The target is a bacterial GIY-YIG domain-containing protein.

Target sequence: MEIKAYMYVLECSDGSLYTGYTTDVKKRVDTHNAGKGAKYTRARLPVTLLYQEEFPDKPSAMSAETLFKRKTRQQKLEYIADKKK

Starting minibinder sequence: DNLSYFDRLRLAATRVREKNPDLDIFIHEEGNVLEISLPRKLVREVFRTVDLAIGERLIREGIVVFSSDGITYIIRLEEQKKLKGYVDIVLVRQ

Computed backbone of the complex, before any changes:
């Protein structure tokens, strides 16, 4: 039985990026927009889903989240552009 | 090898999030700021593997200022408006 996990990227109202991890992206985005998410996003609502990437297990998704968070804004945007082609 | 206090707290929060997949736990870092949103009841667990004394003081007083490896840290505990029983931990490294 597979439990899939996601790294996801939101664009906040001020144009900044938020990176997260979840097993249900739609639910998590709704949680953010309800004001029940991270402090960062609560100050910058509404948020929209910019990117998500599926991983085969939770450790893989969490590792991807960690590595993505360490990227600069330019690196993040380049990564997303490369994956969408 | 030797992780900063900032990195140790981030990793501890990540482990608590992993152990509680049905809870909405959020971790954000940018520059010198680390923000963790989680149930108040899990604050102690986050600090258990990092610095239990700081965690207990944070729960009691809502703010702690301390130094680690020559770096000054401020940690605040803030109650959330919309989610009863949830708090934000905000770590700032000076």
């Amino acid at each position: 039985m597979e439990i899939k996990a996601y790294m996801y990227v939101l664009e906040c109202s001020d144009g900044s990026l938020y990176t997260g991890y979840t097993t249900d992206v739609k639910k998590r985005v709704d949680t953010h927009n309800a004001g029940k998410g991270a402090k960062y996003t609560r100050a910058r609502l509404p948020v929209t889903l910019l990117y998500q990437e599926e991983f085969p297990d939770k450790p893989s998704a969490m590792s991807a989240e960690t590595l993505f968070k360490r990227k600069t804004r330019q690196q993040k945007l380049e990564y997303i552009a490369d994956k969408k082609k | 090898d030797n992780l900063s206090y900032f990195d140790r707290l981030r990793l501890a929060a990540t482990r608590v999030r992993e152990k509680n997949p049905d809870l909405d736990i959020f971790i954000h870092e940018e520059g010198n700021v680390l923000e963790i949103s989680l149930p108040r009841k899990l604050v102690r667990e986050v600090f258990r593997t990092v610095d239990l004394a700081i965690g207990e003081r944070l729960i009691r007083e809502g703010i702690v200022v301390f130094s680690s490896d020559g770096i000054t840290y401020i940690i605040r505990l803030e109650e959330q408006k919309k989610l009863k029983g949830y708090v934000d931990i905000v770590l700032v490294r000076q």

All structures and outcomes described here are a model's predictions, plausible but untested by experiment.

Round 1 made three mutations in the binder: R to W at position 10, H to F at position 28 and E to K at position 35. R10 had sat near the target's like-charged R70, H28 against its Y18 and Y40, and E35 against K39, with a hydrogen bond to the Y40 backbone. The calculation strongly disfavored the set, and no reliable pose emerged. A lysine beside the target's K39 may have been repelled, but the three effects could not be separated.

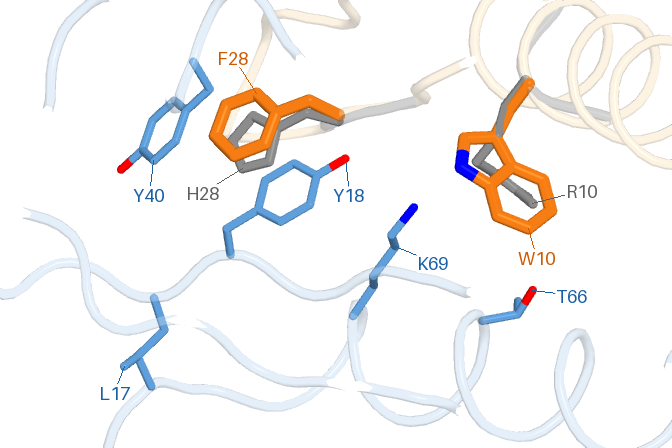
H to F at position 28 and R to W at position 10, overlaid on the starting pose, with old side chains gray, new ones orange and target residues, including Y18, Y40 and K69, blue. Dashes in these pictures mark polar contacts in a single prediction; the description keeps to bonds found in a majority of the models.

Round 2 changed two binder loop residues, Q to E at position 80 and L to N at position 83, which had rested on the target's R42 and K36, respectively. The pair was expected to help, and the variant became the current lead. E80 added a salt bridge to R42 and N83 a hydrogen bond to the K36 backbone. Together these probably outweighed the loss of binder E30's packing on Y40 and S37's hydrogen bonds to K39 and R42.

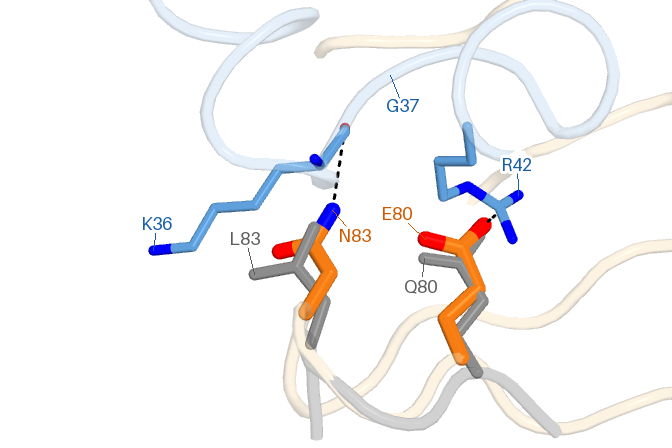
Q to E at position 80 and L to N at position 83, with target K36, G37 and R42.

Round 3 tried I to D at position 27 and N to D at position 83. The backbone of I27 had hydrogen-bonded to the target's K69, while N83 held K36. This variant was far inferior by the score and could not be placed with confidence. Aspartate suits a β-strand poorly and cannot donate a side-chain hydrogen bond as asparagine does, so either mutation could have been responsible.

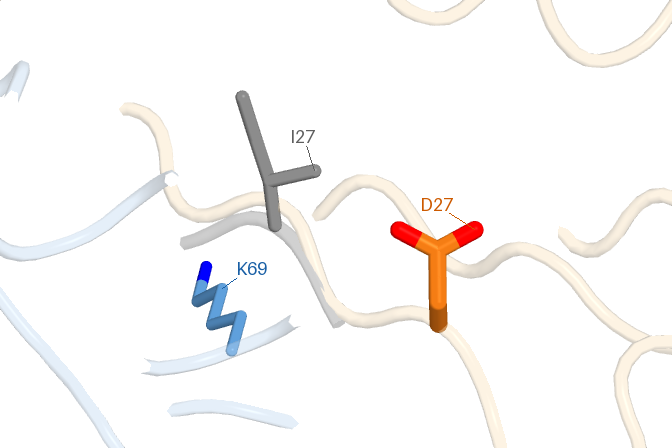
I to D at position 27, overlaid on the earlier pose, beside target K69.

In round 4 the mutation was F to W at position 6, a first-helix site without lasting target contact. The calculation was indifferent, and F6 stayed. The tryptophan found no steady partner either, although binder E30 regained its packing on Y40.

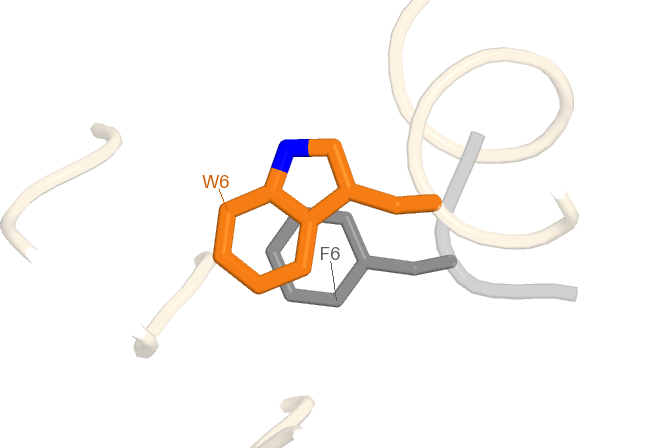
F to W at position 6, with no target residue close enough to draw.

Round 5 took F to Y at position 26, in the binder's first strand, where the ring lay against the target's R28, H32, G37 and A38. This was expected to hurt badly. Yet tyrosine kept that packing and added a hydrogen bond to R28, so the contacts did not explain the result. Perhaps the hydroxyl was costly to bury there.

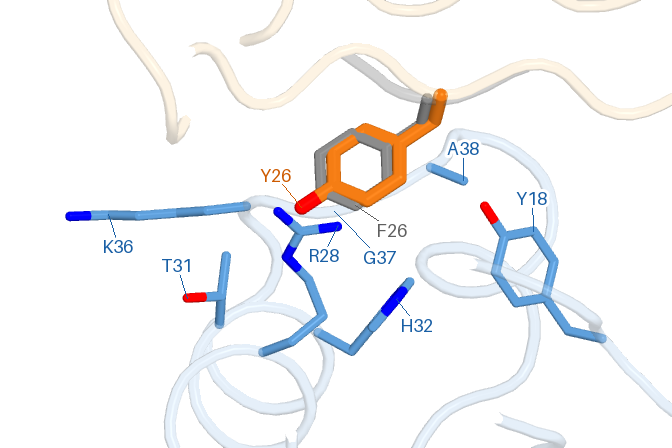
F to Y at position 26, among target R28, H32, G37 and A38.

Round 6 substituted R to N at position 17, a helix residue that formed a salt bridge with the target's E65 but also sat near K69. The score was essentially unchanged, and R17 was retained. Asparagine only grazed the target's Y21, while binder T14 settled onto M62. Losing an attraction and a repulsion together may have roughly canceled out.

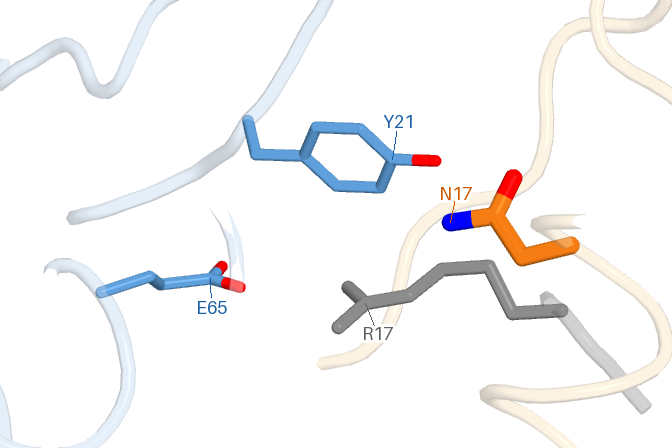
R to N at position 17, near target Y21 and E65.

Round 7 tested F to A at position 26, removing the ring from the target's R28, H32, G37 and A38. The calculation disfavored this heavily and gave no dependable pose. A methyl group presumably left too much of that surface uncovered.

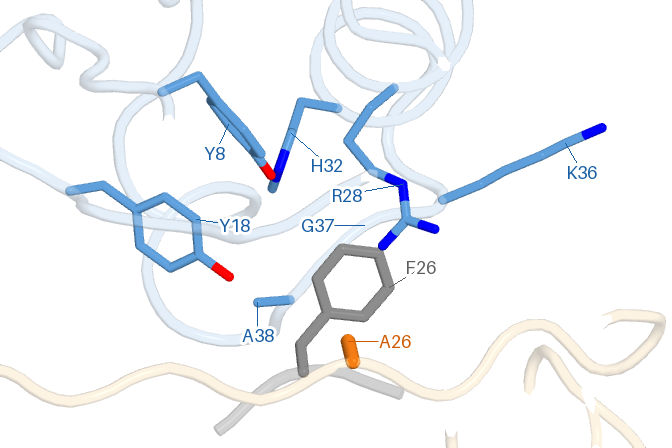
F to A at position 26, with target R28, H32, G37 and A38.

Round 8 combined T to N at position 72, a strand site with no persistent target contact, and N to Q at position 83, the hydrogen-bonding partner of the K36 backbone. By the score, the result was inferior. N72 remained out of contact, and Q83 leaned on K36 without the hydrogen bond. The longer amide may have been poorly positioned, though replacing a strand-friendly threonine could also have mattered.

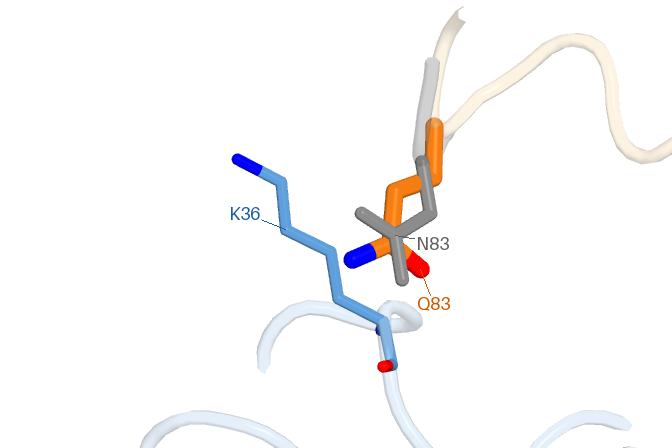
N to Q at position 83, beside target K36.

Round 9 introduced E to W at position 35 and E to Y at position 78. Both glutamates had met the target's K39, the first through packing and the second through a salt bridge. The pair was expected to hurt severely, and the model found no convincing pose. Exchanging two acids for bulky rings likely deprived that lysine of compensating charge and may have crowded it.

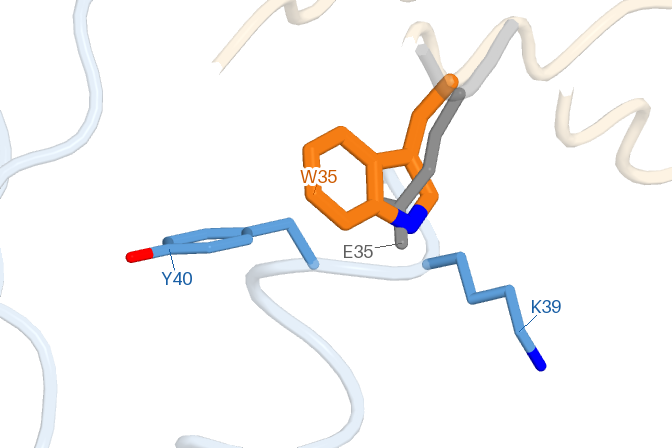
E to W at position 35, by target K39 and Y40.

Round 10 made the mutation F to N at position 26, the residue covering the target's R28, H32, G37 and A38. It proved far inferior by the score, with no trustworthy pose. Taken with alanine and tyrosine, this suggested that the site needed a side chain both large and nonpolar.

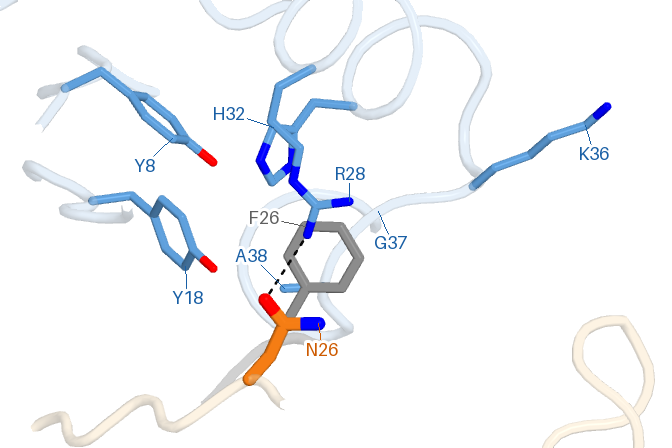
F to N at position 26, facing target R28, H32, G37 and A38.

Round 11 brought together T to S at position 14, P to Y at position 21 and H to W at position 28. T14 had no stable target contact in the current lead, P21 touched K58, and H28 lay on Y18 and Y40. The calculation favored the trio, and all three were carried forward. S14 brushed M62, binder Y21 reached the target's I3, and W28 kept both tyrosine contacts, while binder E29 gained a salt bridge to K69. Broader aromatic packing was a plausible reason, but this round alone could not assign credit.

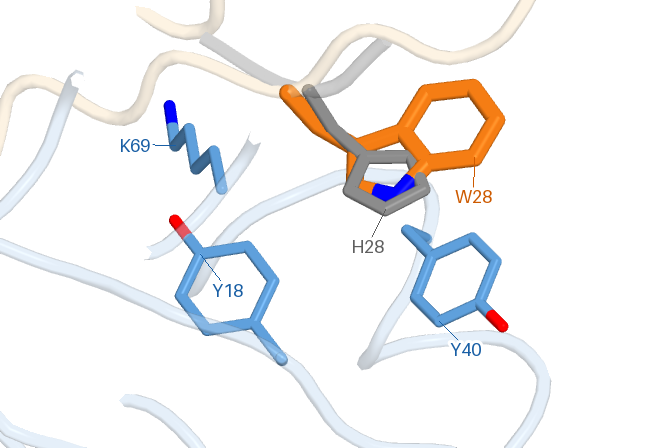
H to W at position 28, with target Y18, Y40 and K69.

Round 12 reversed one of these, W to H at position 28, against the target's Y18 and Y40. The reversion was disfavored by the calculation. Histidine still touched both tyrosines, but the bridge from binder E29 to K69 disappeared. This isolated a contribution from tryptophan, whose larger ring probably filled the site better and steadied the strand.

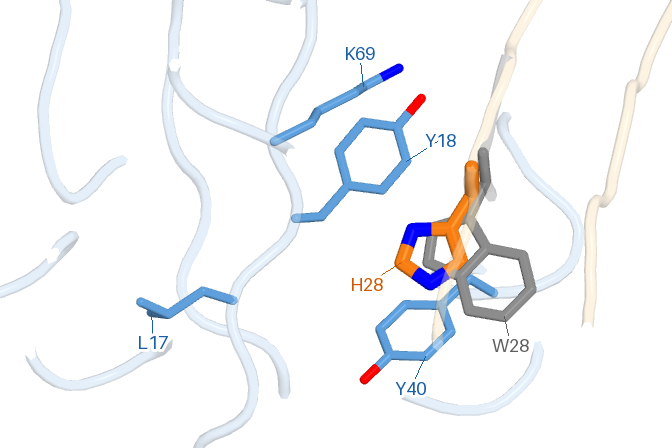
W to H at position 28, near target Y18, Y40 and K69.

Round 13 repeated F to W at position 6, still without a steady target contact, on the updated lead. This time it was expected to hurt greatly. W6 again made no lasting contact, and binder E29 lost its bridge to K69. The cause was unclear, but a mutation that was neutral in one background did not stay neutral in another.

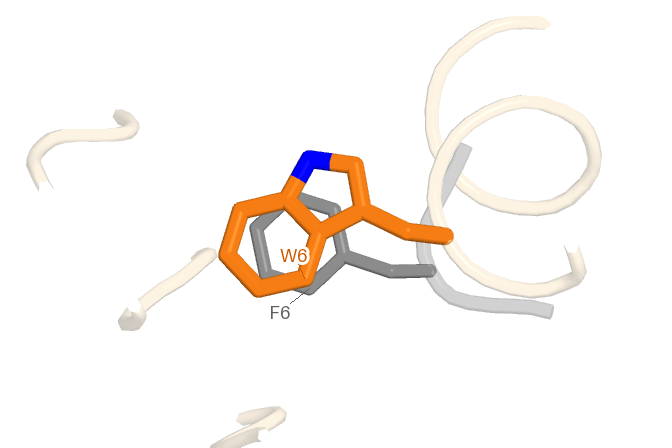
F to W at position 6, with no target residue near enough to show.

Round 14 examined R to F at position 17, where the arginine now rested on the target's Y21 and paired with E65. The variant came out inferior by the score. Phenylalanine lay against the target's Y21 and R28, and binder I25 gained a backbone hydrogen bond to that arginine. However, the E65 bridge went, as did those from binder D24 to R28 and E29 to K69. Since asparagine had been tolerated earlier, rearrangement around the bulky ring may have mattered more than the missing charge.

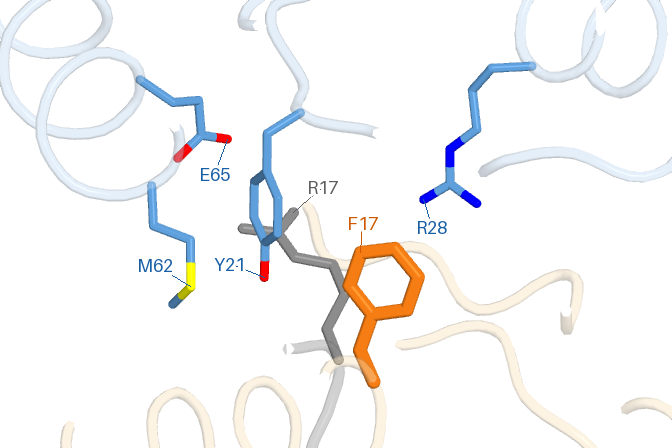
R to F at position 17, among target Y21, R28 and E65.

Round 15 paired D to E at position 24 with V to T at position 90. D24, in a loop, had formed a salt bridge with the target's R28, and V90 had supported K39. Conservative as they looked, the mutations were strongly disfavored by the calculation. E24 hydrogen-bonded to and rested on T31 instead, T90 hardly met K39, and binder E29's bridge to K69 was lost. Both acid length and nonpolar packing may have counted.

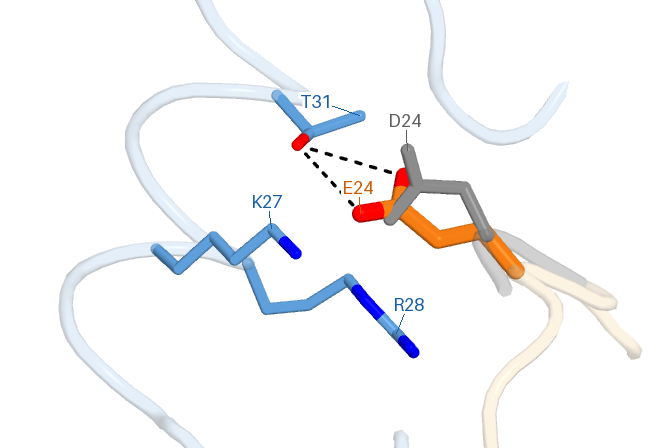
D to E at position 24, beside target R28 and T31.

Round 16 changed S to M at position 14, where serine had only skimmed the target's M62. This was expected to help, and it joined the current lead. M14 packed against M62, binder L23 and I27 gained backbone hydrogen bonds to the target's R28 and Y18, and E29 added packing on K69. The long nonpolar side chain apparently spanned a gap that serine and threonine could not reliably fill, seating the binder more closely.

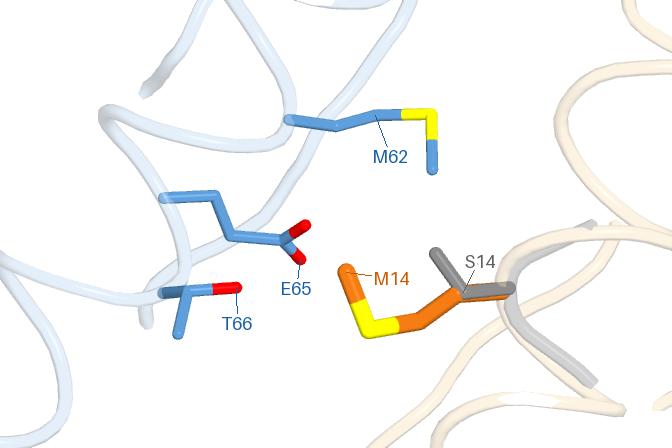
S to M at position 14, with target M62, E65 and T66.

Round 17 tried W to K at position 28, the ring lying on the target's Y18 and Y40. The score placed it far below the current lead, and its pose was uncertain. Lysine gave up the aromatic surface and probably brought positive charge too near the target's K69.

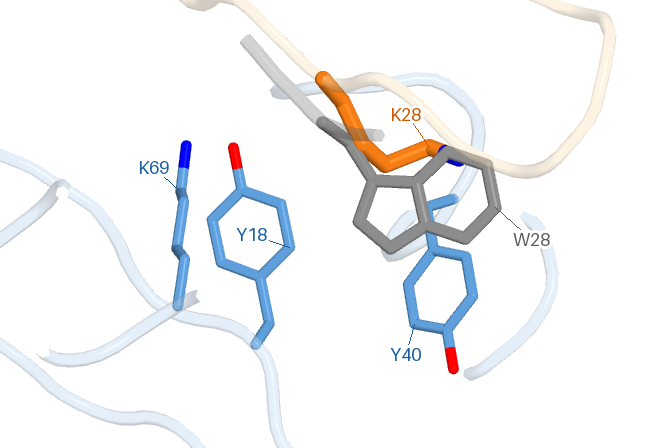
W to K at position 28, facing target Y18, Y40 and K69.

The best design was therefore that of round 16, far superior to the start by the score and with a confidently predicted interface. It carried M14, Y21, W28, E80 and N83.

Final sequence: DNLSYFDRLRLAAMRVREKNYDLDIFIWEEGNVLEISLPRKLVREVFRTVDLAIGERLIREGIVVFSSDGITYIIRLEEEKKNKGYVDIVLVRQ

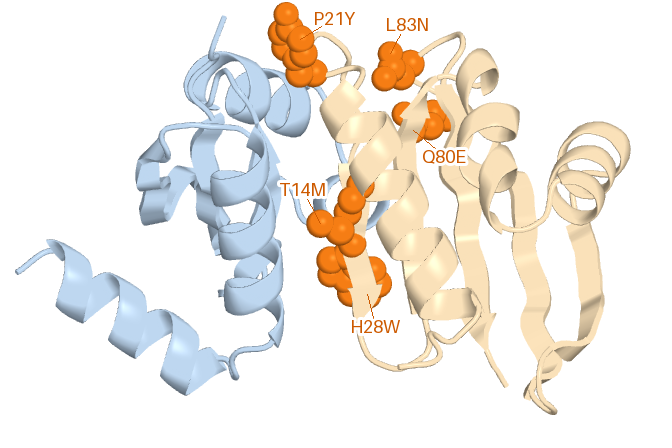
The final complex, with the target pale blue, the binder pale orange and side chains differing from the start as orange spheres.

The predictions favored two aromatic anchors on the binder's first strand: phenylalanine at 26, against the target's R28, H32, G37 and A38, and tryptophan at 28, against Y18 and Y40. They also favored a long nonpolar residue at 14 to reach M62. Around these, acids met the target's basic residues: D24 at R28, E29 at K69, E35 and E78 at K39, and E80 and D88 at R42. Binder N83 by K36, V90 by K39 and Y21 by I3 and K58 completed the preferred pattern, though neither these nor the acids were tested singly.

The calculations argued against smaller or more polar residues at 26, histidine or lysine at 28, phenylalanine at 17 and, in the later background, tryptophan at 6. Combinations that removed acids near the target's K39 or lengthened binder D24 or N83 also fared poorly.